Mutating a nanobody against dihydroorotate dehydrogenase

The target is dihydroorotate dehydrogenase from Mesangiospermae: MASEDGVSKAEEFVYRISTANEWEELQKNGSVFGGELDKSSGFIHLSNLHQVQATLQNFFLNTKVDLYLLQIDAKKLGDGLVYEAMDGANSYPHFYGPSRSFSPLPLNAVTKAEKLSILDGRFKCSLLD

The starting nanobody, numbered sequentially along its chain, is: QVQLVESGGGLVQAGDSLTLSCAASGRISSTAAMGWFRQHPGKEREFVASIIWNSGRTYYADSVKGRFTISRDDVKNMVYLQMNSLKPEDTAVYYCAALRHYYPPTSPSLYDYWGQGTQVTVSS

Predicted starting complex, target first:
Amino acid sequence: MASEDGVSKAEEFVYRISTANEWEELQKNGSVFGGELDKSSGFIHLSNLHQVQATLQNFFLNTKVDLYLLQIDAKKLGDGLVYEAMDGANSYPHFYGPSRSFSPLPLNAVTKAEKLSILDGRFKCSLLD
Amino acid sequence: QVQLVESGGGLVQAGDSLTLSCAASGRISSTAAMGWFRQHPGKEREFVASIIWNSGRTYYADSVKGRFTISRDDVKNMVYLQMNSLKPEDTAVYYCAALRHYYPPTSPSLYDYWGQGTQVTVSS
């Protein structure tokens, strides 16, 4: 049987930048709807690995709460994982439920969770090395 | 759903100051960033300034740094652009825009909601 591993290694995982509270809720409840931006958008915002540092720098640099980087198995998100293209240069992974409904991100898709640290204005954890 | 309405444009002389305002309907806190963009005649929209809603971090185009300041009023759901030391080159239609994704906050093509624009004309 031919494997479906022909999908790019860059697409095996997607990433969620979570507050400590969001990560705690995900662990307690088995799923999480994310924050106000996700709820108002109607989908869970995710990142490819190469997008994570820029997103952290642009949107999270002055955050006063602890942050975690969650590594997520793209296969576990299935058809809910949709890449939406921007400028023709980049696409960003978004997680939807059936028929573009709003569904929570499942804990069983998370493969690693690492606390982010800040050193001299740069975010660090082993997933970003 | 966010609706954006700009105001404060007009005709001024070089060296003058002007403040643009952007009134948002709906919950502006549900945006990742708010931005000001401008469009010169016959040109594409270009980035002027943006502000990350939650953190207050600001970004500026090189051409306006030191002269323009973006700010916000969370209570009134307003975003402002203070423009000092205006030059004829600043003549453009200025647009307020909202970004509802974690995309780069300096790219006009990535913003989801746009106001109608307000004309700023700077005579020499």
């Amino acid at each position: 049987m031919a494997s479906e591993d022909g999908v790019s290694k860059a697409e095996e995982f997607v990433y969620r930048i979570s507050t400590a509270n969001e990560w705690e809720e995900l662990q307690k409840n088995g799923s999480v709807f994310g924050g106000e931006l996700d709820k108002s958008s109607g989908f869970i915002h995710l990142s490819n690995l190469h997008q994570v540092q820029a997103t952290l720098q642009n949107f999270f640099l002055n955050t006063k709460v602890d942050l975690y980087l969650l590594q997520i198995d793209a296969k576990k998100l299935g058809d809910g994982l949709v890449y939406e293209a921007m400028d023709g240069a980049n696409s960003y992974p978004h997680f939807y439920g059936p028929s573009r409904s709003f569904s929570p991100l499942p804990l069983n898709a998370v493969t690693k969770a690492e606390k982010l640290s800040i050193l001299d204005g740069r975010f660090k954890c082993s997933l970003l090395d | 759903q966010v609706q954006l309405v700009e105001s404060g444009g007009g005709l001024v002389q070089a060296g003058d100051s002007l403040t643009l305002s952007c009134a948002a309907s709906g919950r502006i806190s549900s945006t990742a960033a708010m931005g000001w963009f401008r469009q010169h005649p016959g040109k594409e929209r270009e980035f002027v300034a943006s502000i990350i809603w939650n953190s207050g971090r600001t970004y500026y185009a090189d051409s306006v740094k030191g002269r323009f300041t973006i700010s916000r009023d969370d209570v009134k759901n307003m975003v402002y652009l203070q423009m000092n030391s205006l030059k004829p080159e600043d003549t453009a239609v200025y647009y307020c825009a909202a970004l509802r994704h974690y995309y780069p906050p300096t790219s006009p093509s990535l913003y989801d909601y746009w106001g109608q624009g307000t004309q700023v004309t700077v005579s020499s």

All structures and outcomes here are computed rather than measured, with each effect drawn from a comparison of predicted interfaces.

Round 1. S109G removes a serine side chain in the binder's CDR3 that only grazes target D87. Predicted affinity is essentially unchanged, and the starting design remains the incumbent. The glycine makes no lasting contact, and binder R100 loses a backbone hydrogen bond to target S41. Neither that bond nor the serine seems to contribute much.

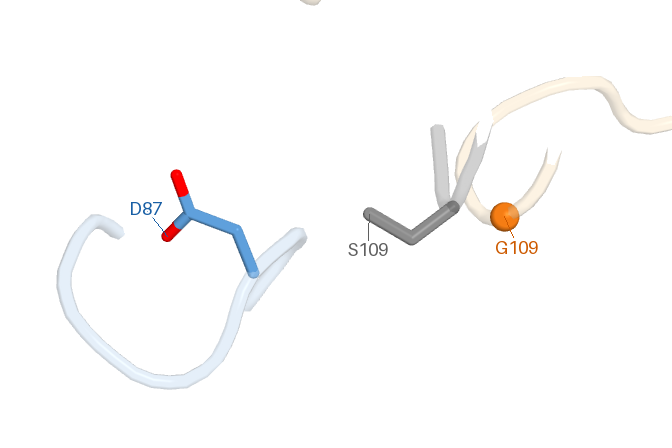
S109G beside target D87, with the old side chain in gray, the new one in orange and the target's residues in blue. Here and below, any dashes link polar atoms that lie close in one sampled model; the description keeps to bonds found in a majority of the models.

Round 2. R27W in CDR1 is combined with R100P and P105D in CDR3. In the incumbent, R27 forms a salt bridge with target E36, R100 hydrogen-bonds to target S40, S41 and H45, and P105 rests on target N58. Predicted affinity falls sharply, and the variant is dropped. It cannot be placed reliably on the target. Losing the salt bridge or constraining the CDR3 backbone with proline could each be responsible.

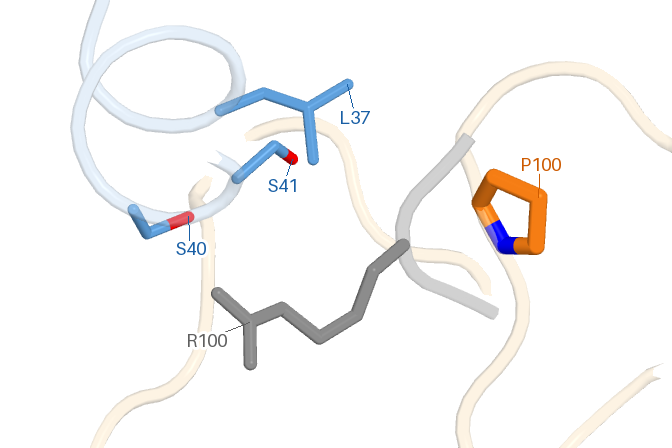
R100P near target L37, S40 and S41, with the variant laid onto the earlier design's pose.

Round 3. CDR3 receives L99F, S107T and L110W. Beforehand, L99 lies against target F59, L110 lies against target M86 and D87, and S107 has no regular partner. Computed binding goes up greatly, and all three mutations are carried forward. W110 covers target E84 and M86 and hydrogen-bonds to the A85 backbone. T107 touches target M86 and bonds to its backbone, while F99 makes no persistent contact. In CDR2, N54 gains contacts with target F59 and F60, although binder R57 and P105 each lose an interaction. Fuller coverage of M86 may help, but so may the resettling of CDR2.

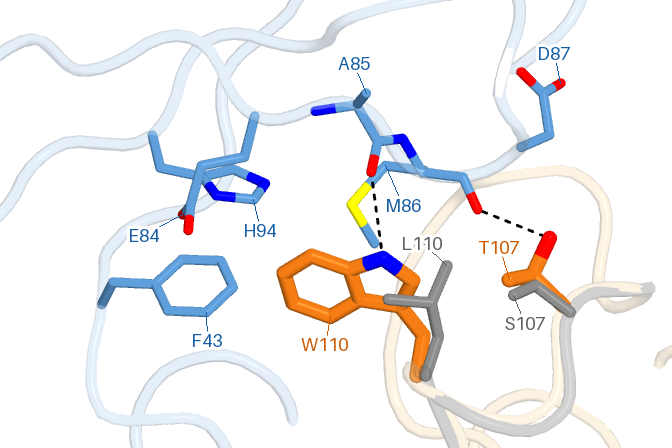
L110W and S107T near target E84, A85, M86 and D87, with the old binder laid onto the new pose.

Round 4. W110L alone restores leucine where tryptophan spans target E84, A85 and M86. The reversal is computed to be unfavorable, so W110 stays. Leucine reaches only M86, and binder T107 no longer packs against that methionine. In this background the indole contributes, probably through its broader surface and its hydrogen bond.

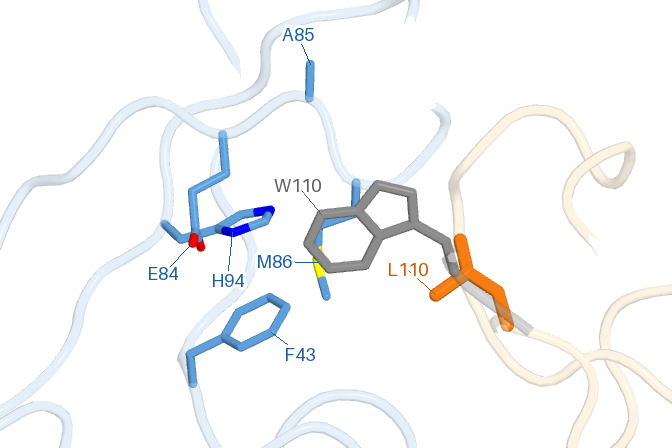
W110L beside target E84, A85 and M86.

Round 5. The mutations are N54S, Y103M and W110K. Binder N54 hydrogen-bonds along the target loop from F59 to T63, Y103 touches target H45, M86, Y92 and H94, and W110 covers target E84 to M86. Predicted affinity decreases steeply, and the incumbent stands. S54 keeps only bonds to target F59 and N62, M103 loses both histidines, and K110 touches only M86. Binder H101 and T107 also lose hydrogen bonds. Contacts thin at all three mutated sites, so the cost may be shared.

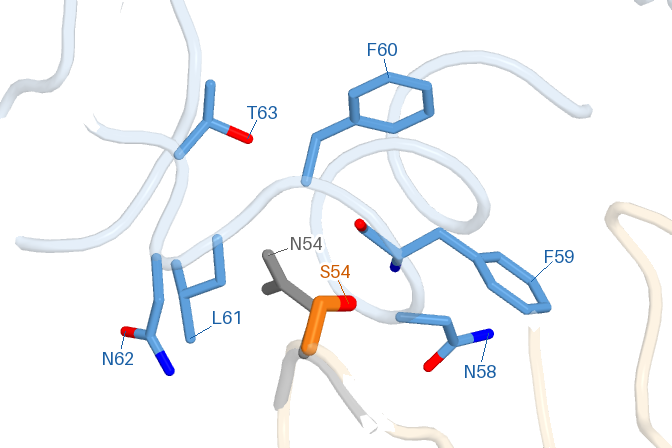
N54S beside target residues N58 to T63.

Round 6. A32L, N54R and Y59V are made together. A32 in CDR1 sits against target L37 and F59; in CDR2, N54 holds the target's F59 to T63 loop and Y59 brushes target N58. The set is expected to hurt badly and is discarded. No dependable complex emerges. Leucine and arginine may be too large for sites that accommodate alanine and asparagine.

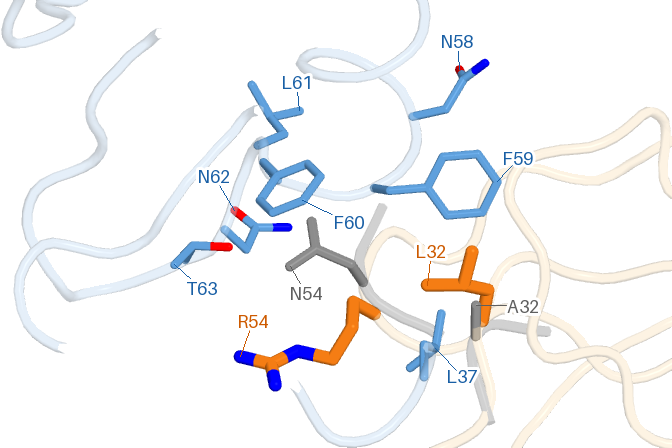
N54R and A32L near target L37 and N58 to T63, with the variant laid onto the earlier design's pose.

Round 7. S29L and A33G in CDR1 accompany W110E. S29 lightly touches target E36 and L37, A33 has no stable target contact, and W110 lies across target E84 to M86. Predicted affinity rises, making this variant the incumbent. L29 only skims E36, G33 stays out of contact, and E110 scarcely reaches M86. Binder F99 now packs against target F59 and binder R100 against target L37, while binder H101 and T107 lose interactions. The mutated residues' own contacts do not explain the gain, which may come from a change in how the loops settle.

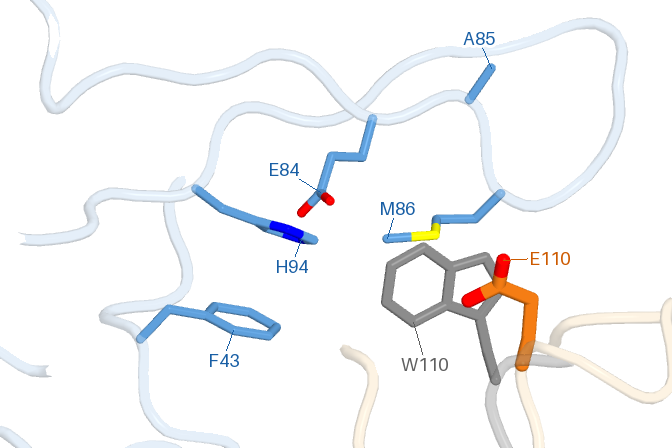
W110E beside target E84, A85 and M86.

Round 8. A32W, R57T and Y103M alter all three binder loops. A32 meets target L37 and F59, R57 hydrogen-bonds to target Q57 and N58, and Y103 leans on target M86 and Y92. Computed binding goes far down, and none of the mutations is kept. The binding geometry is too uncertain to assign contacts. Tryptophan could crowd the site that alanine fills, though the other changes may also remove useful interactions.

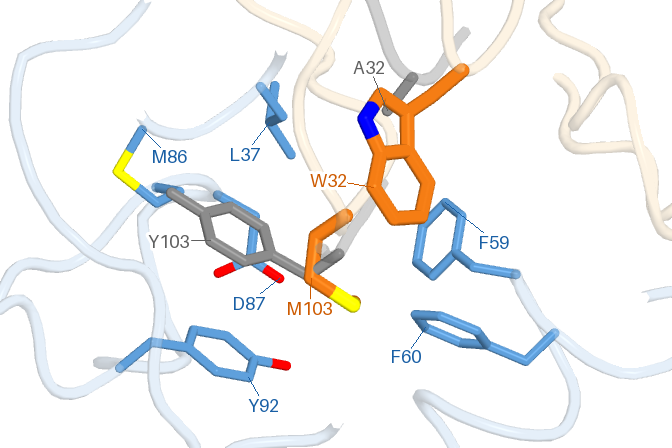
Y103M and A32W with target L37, F59, M86 and Y92.

Round 9. This round combines N54M, R57D and T106M. Binder N54 bonds along target F59 to T63, R57 bonds to target Q57 and N58, and T106 in CDR3 just reaches target D87. The combination is computed to be strongly unfavorable, leaving the incumbent in place. The variant has no trustworthy placement. One plausible cause is that methionine cannot reproduce the hydrogen bonds of an amide, and another is the shorter, oppositely charged side chain at position 57.

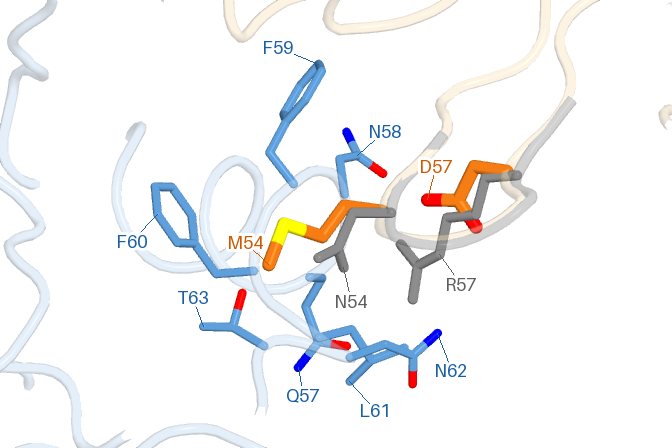
N54M and R57D near target Q57 to T63, with the variant laid onto the earlier design's pose.

Round 10. N54K is tested alone. The binder's asparagine hydrogen-bonds to the backbone of target F59, L61 and N62, bonds to T63, and packs against F59, F60 and N62. Predicted affinity falls heavily, so N54 is retained. Lysine keeps only the packing against F59. A compact amide can both donate and accept hydrogen bonds, which probably suits this loop's exposed backbone far better than a long chain ending in a charged donor.

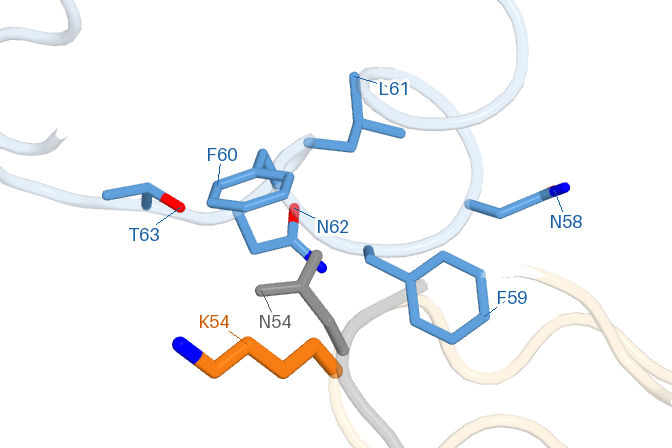
N54K beside target residues N58 to T63.

Round 11. N54S is joined by R100G and Y102W in CDR3. N54 engages the target's F59 to T63 loop, R100 contacts target L37, S40 and H45, and Y102 nestles among target L37, H45, T55, F59 and F60. A large decrease in predicted affinity follows, and the incumbent holds. No arrangement of the two chains is reliable enough to read. A shorter residue at 54, added flexibility at 100 and a larger ring at 102 could all contribute.

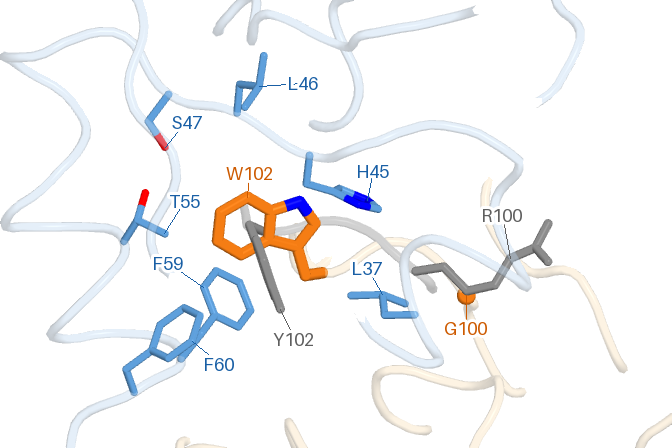
Y102W and R100G with target L37, H45, T55, F59 and F60.

Round 12. N54L, R57L and R100F put hydrophobic side chains at three polar binder positions. The original residues hydrogen-bond to the target at the F59 to T63 loop, at Q57 and N58, and at S40 and H45, respectively. The mutations are expected to hurt severely and are set aside. The modelled complex is unreliable. None of the new side chains can form conventional hydrogen bonds, which suggests that nonpolar surface cannot replace these polar contacts all at once.

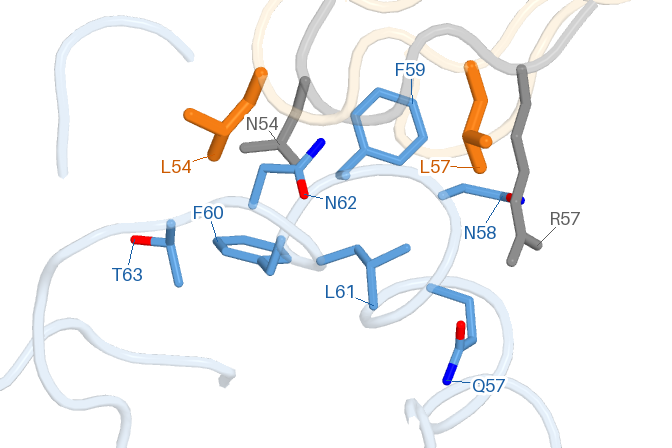
N54L and R57L beside target residues Q57 to T63.

Round 13. The binder takes N54G, R100Q and Y102W. N54 again starts on the target's F59 to T63 loop, R100 on target L37, S40 and H45, and Y102 on target L37, H45, T55, F59 and F60. Computed binding goes down sharply, and the incumbent is unchanged. W102 keeps all the tyrosine's partners, and Q100 keeps the arginine's while adding target S41. G54 retains only backbone bonds to target L61 and N62. The missing amide is the likeliest cause, although keeping the same neighbors does not prove the other mutations harmless.

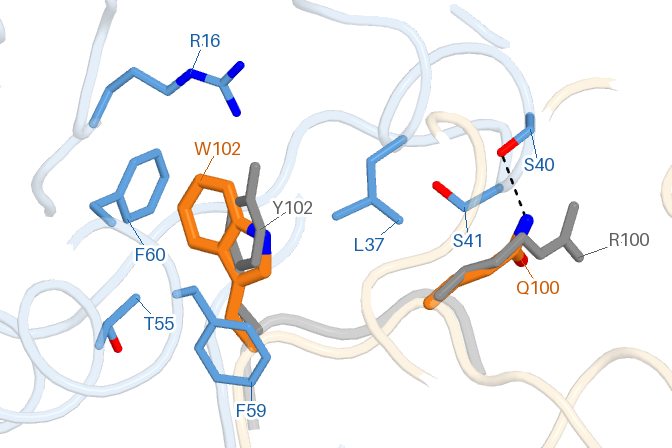
Y102W and R100Q with target L37, S40, S41, T55, F59 and F60.

Round 14. E110L replaces the CDR3 glutamate that makes only glancing contact with target M86. Predicted affinity increases, and L110 enters the incumbent. The leucine packs against target M86 and D87, and binder T106 and T107 gain hydrogen bonds to D87. A nonpolar side chain probably suits the methionine and avoids repelling the aspartate. Since tryptophan outperforms leucine in round 4, the gain in round 7 may have come despite W110E, though the backgrounds differ.

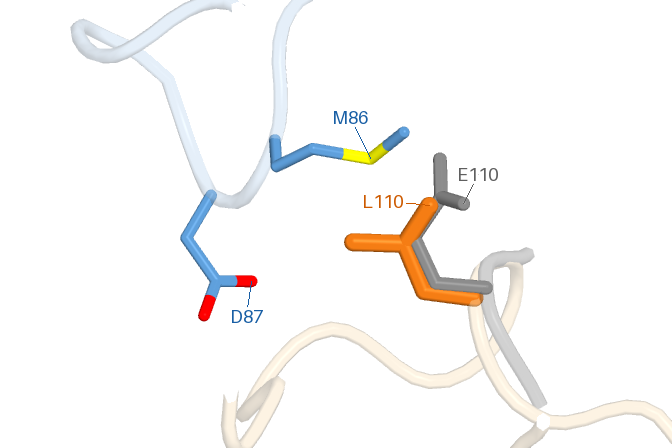
E110L beside target M86 and D87.

Round 15. L29S, F99Y and R100T are introduced together. Binder L29 grazes target E36 and L37, F99 rests on target F59, and R100 contacts target L37, S40 and H45. Predicted affinity stays about level, so the incumbent is kept. S29 and Y99 have the same partners as before. T100 loses S40 but keeps L37 and its own backbone bond to H45, and adds target S41. Binder Y113 now bonds to target S40, while target N58 gains a backbone bond from binder S55 and loses its bond to binder Y59. These exchanges may offset one another.

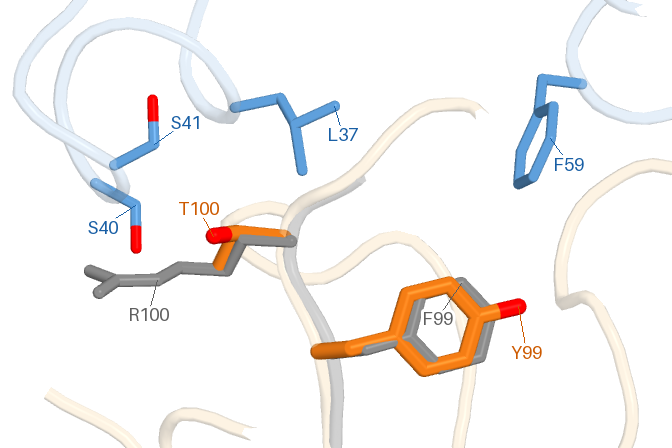
R100T and F99Y with target L37, S40, S41 and F59.

Round 16. I52F and N54S in CDR2 are paired with L110I. I52 touches target N58 and F59, N54 bonds along target F59 to T63, and L110 covers target M86 and D87. The variant is computed to be highly unfavorable and is not adopted. F52 keeps only N58, S54 only a bond to the F59 backbone, and I110 only M86. Binder F99 and R100 also lose contacts, while neighboring CDR2 residues gain some at target N58 and N62. Those gains apparently cannot replace the asparagine's network and the packing around F59.

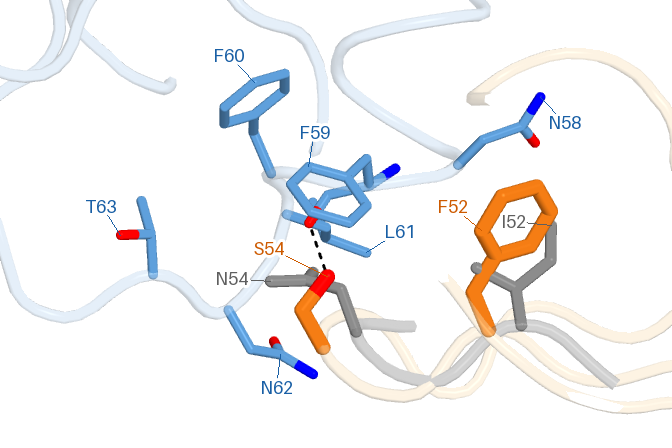
N54S and I52F beside target residues N58 to T63.

Round 17. L29H, S55N and P105R change one residue in each binder loop. L29 skims target E36 and L37, S55 touches target N58 and bonds to its backbone, and P105 brushes target D87. Predicted affinity falls a long way, and the incumbent remains. H29 packs against target E36, N55 bonds to target Q57 and N58, and R105 reaches target M86. However, binder N54 loses its packing with target N62 and its bond to T63, and binder Y59 no longer bonds to N58. The larger residue at 55 may disturb its neighbor, or removing proline may loosen CDR3.

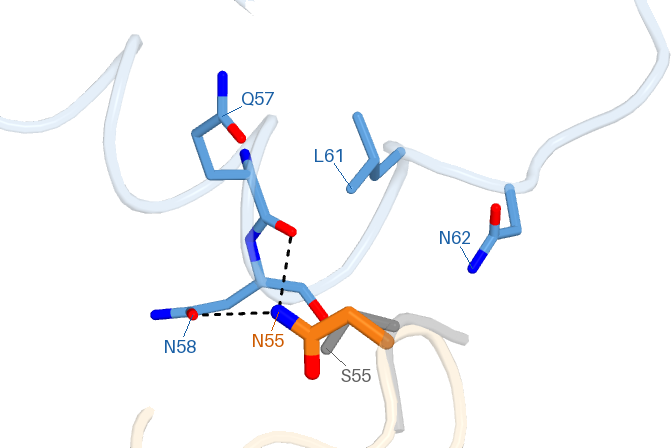
S55N with target Q57, N58, L61 and N62.

The best design overall comes from round 14, with a confidently modelled interface and a predicted affinity far above that of the start. It carries S29L, A33G, L99F and S107T, and position 110 has returned to leucine. Its sequence is: QVQLVESGGGLVQAGDSLTLSCAASGRILSTAGMGWFRQHPGKEREFVASIIWNSGRTYYADSVKGRFTISRDDVKNMVYLQMNSLKPEDTAVYYCAAFRHYYPPTTPSLYDYWGQGTQVTVSS

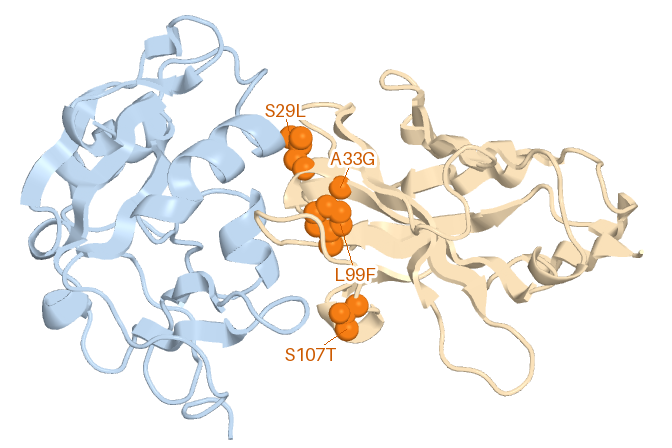
The whole final complex, with the target in pale blue, the binder in pale orange and the side chains that differ from the start as orange spheres.

Against this target, the predictions favor asparagine at binder position 54, where a short amide can bond along the target's F59 to T63 loop. Every variant that replaces it has much lower predicted affinity, although only lysine is tested alone. At binder position 110 they favor a hydrophobic side chain against target M86: leucine over glutamate and, in an earlier background, tryptophan over leucine. Nearby, binder T106 and T107 supply hydrogen bonds to target D87.

The target's nonpolar patch around L37, F59 and F60 is met by the binder's small A32, aliphatic I52 and aromatic F99 and Y102, while binder Y103 covers target M86 and Y92. Polar pairings complete the interface, with binder R27 at target E36 and binder S55, R57 and Y59 around target Q57 and N58. Support for these preferences is less direct, because it comes from contacts and combined mutations. Binder positions 29, 99 and 100 appear to allow some variation. The predictions argue against disturbing N54 or placing an acid at position 110 near target D87 and, more tentatively, against added bulk at binder positions 32, 52 and 55.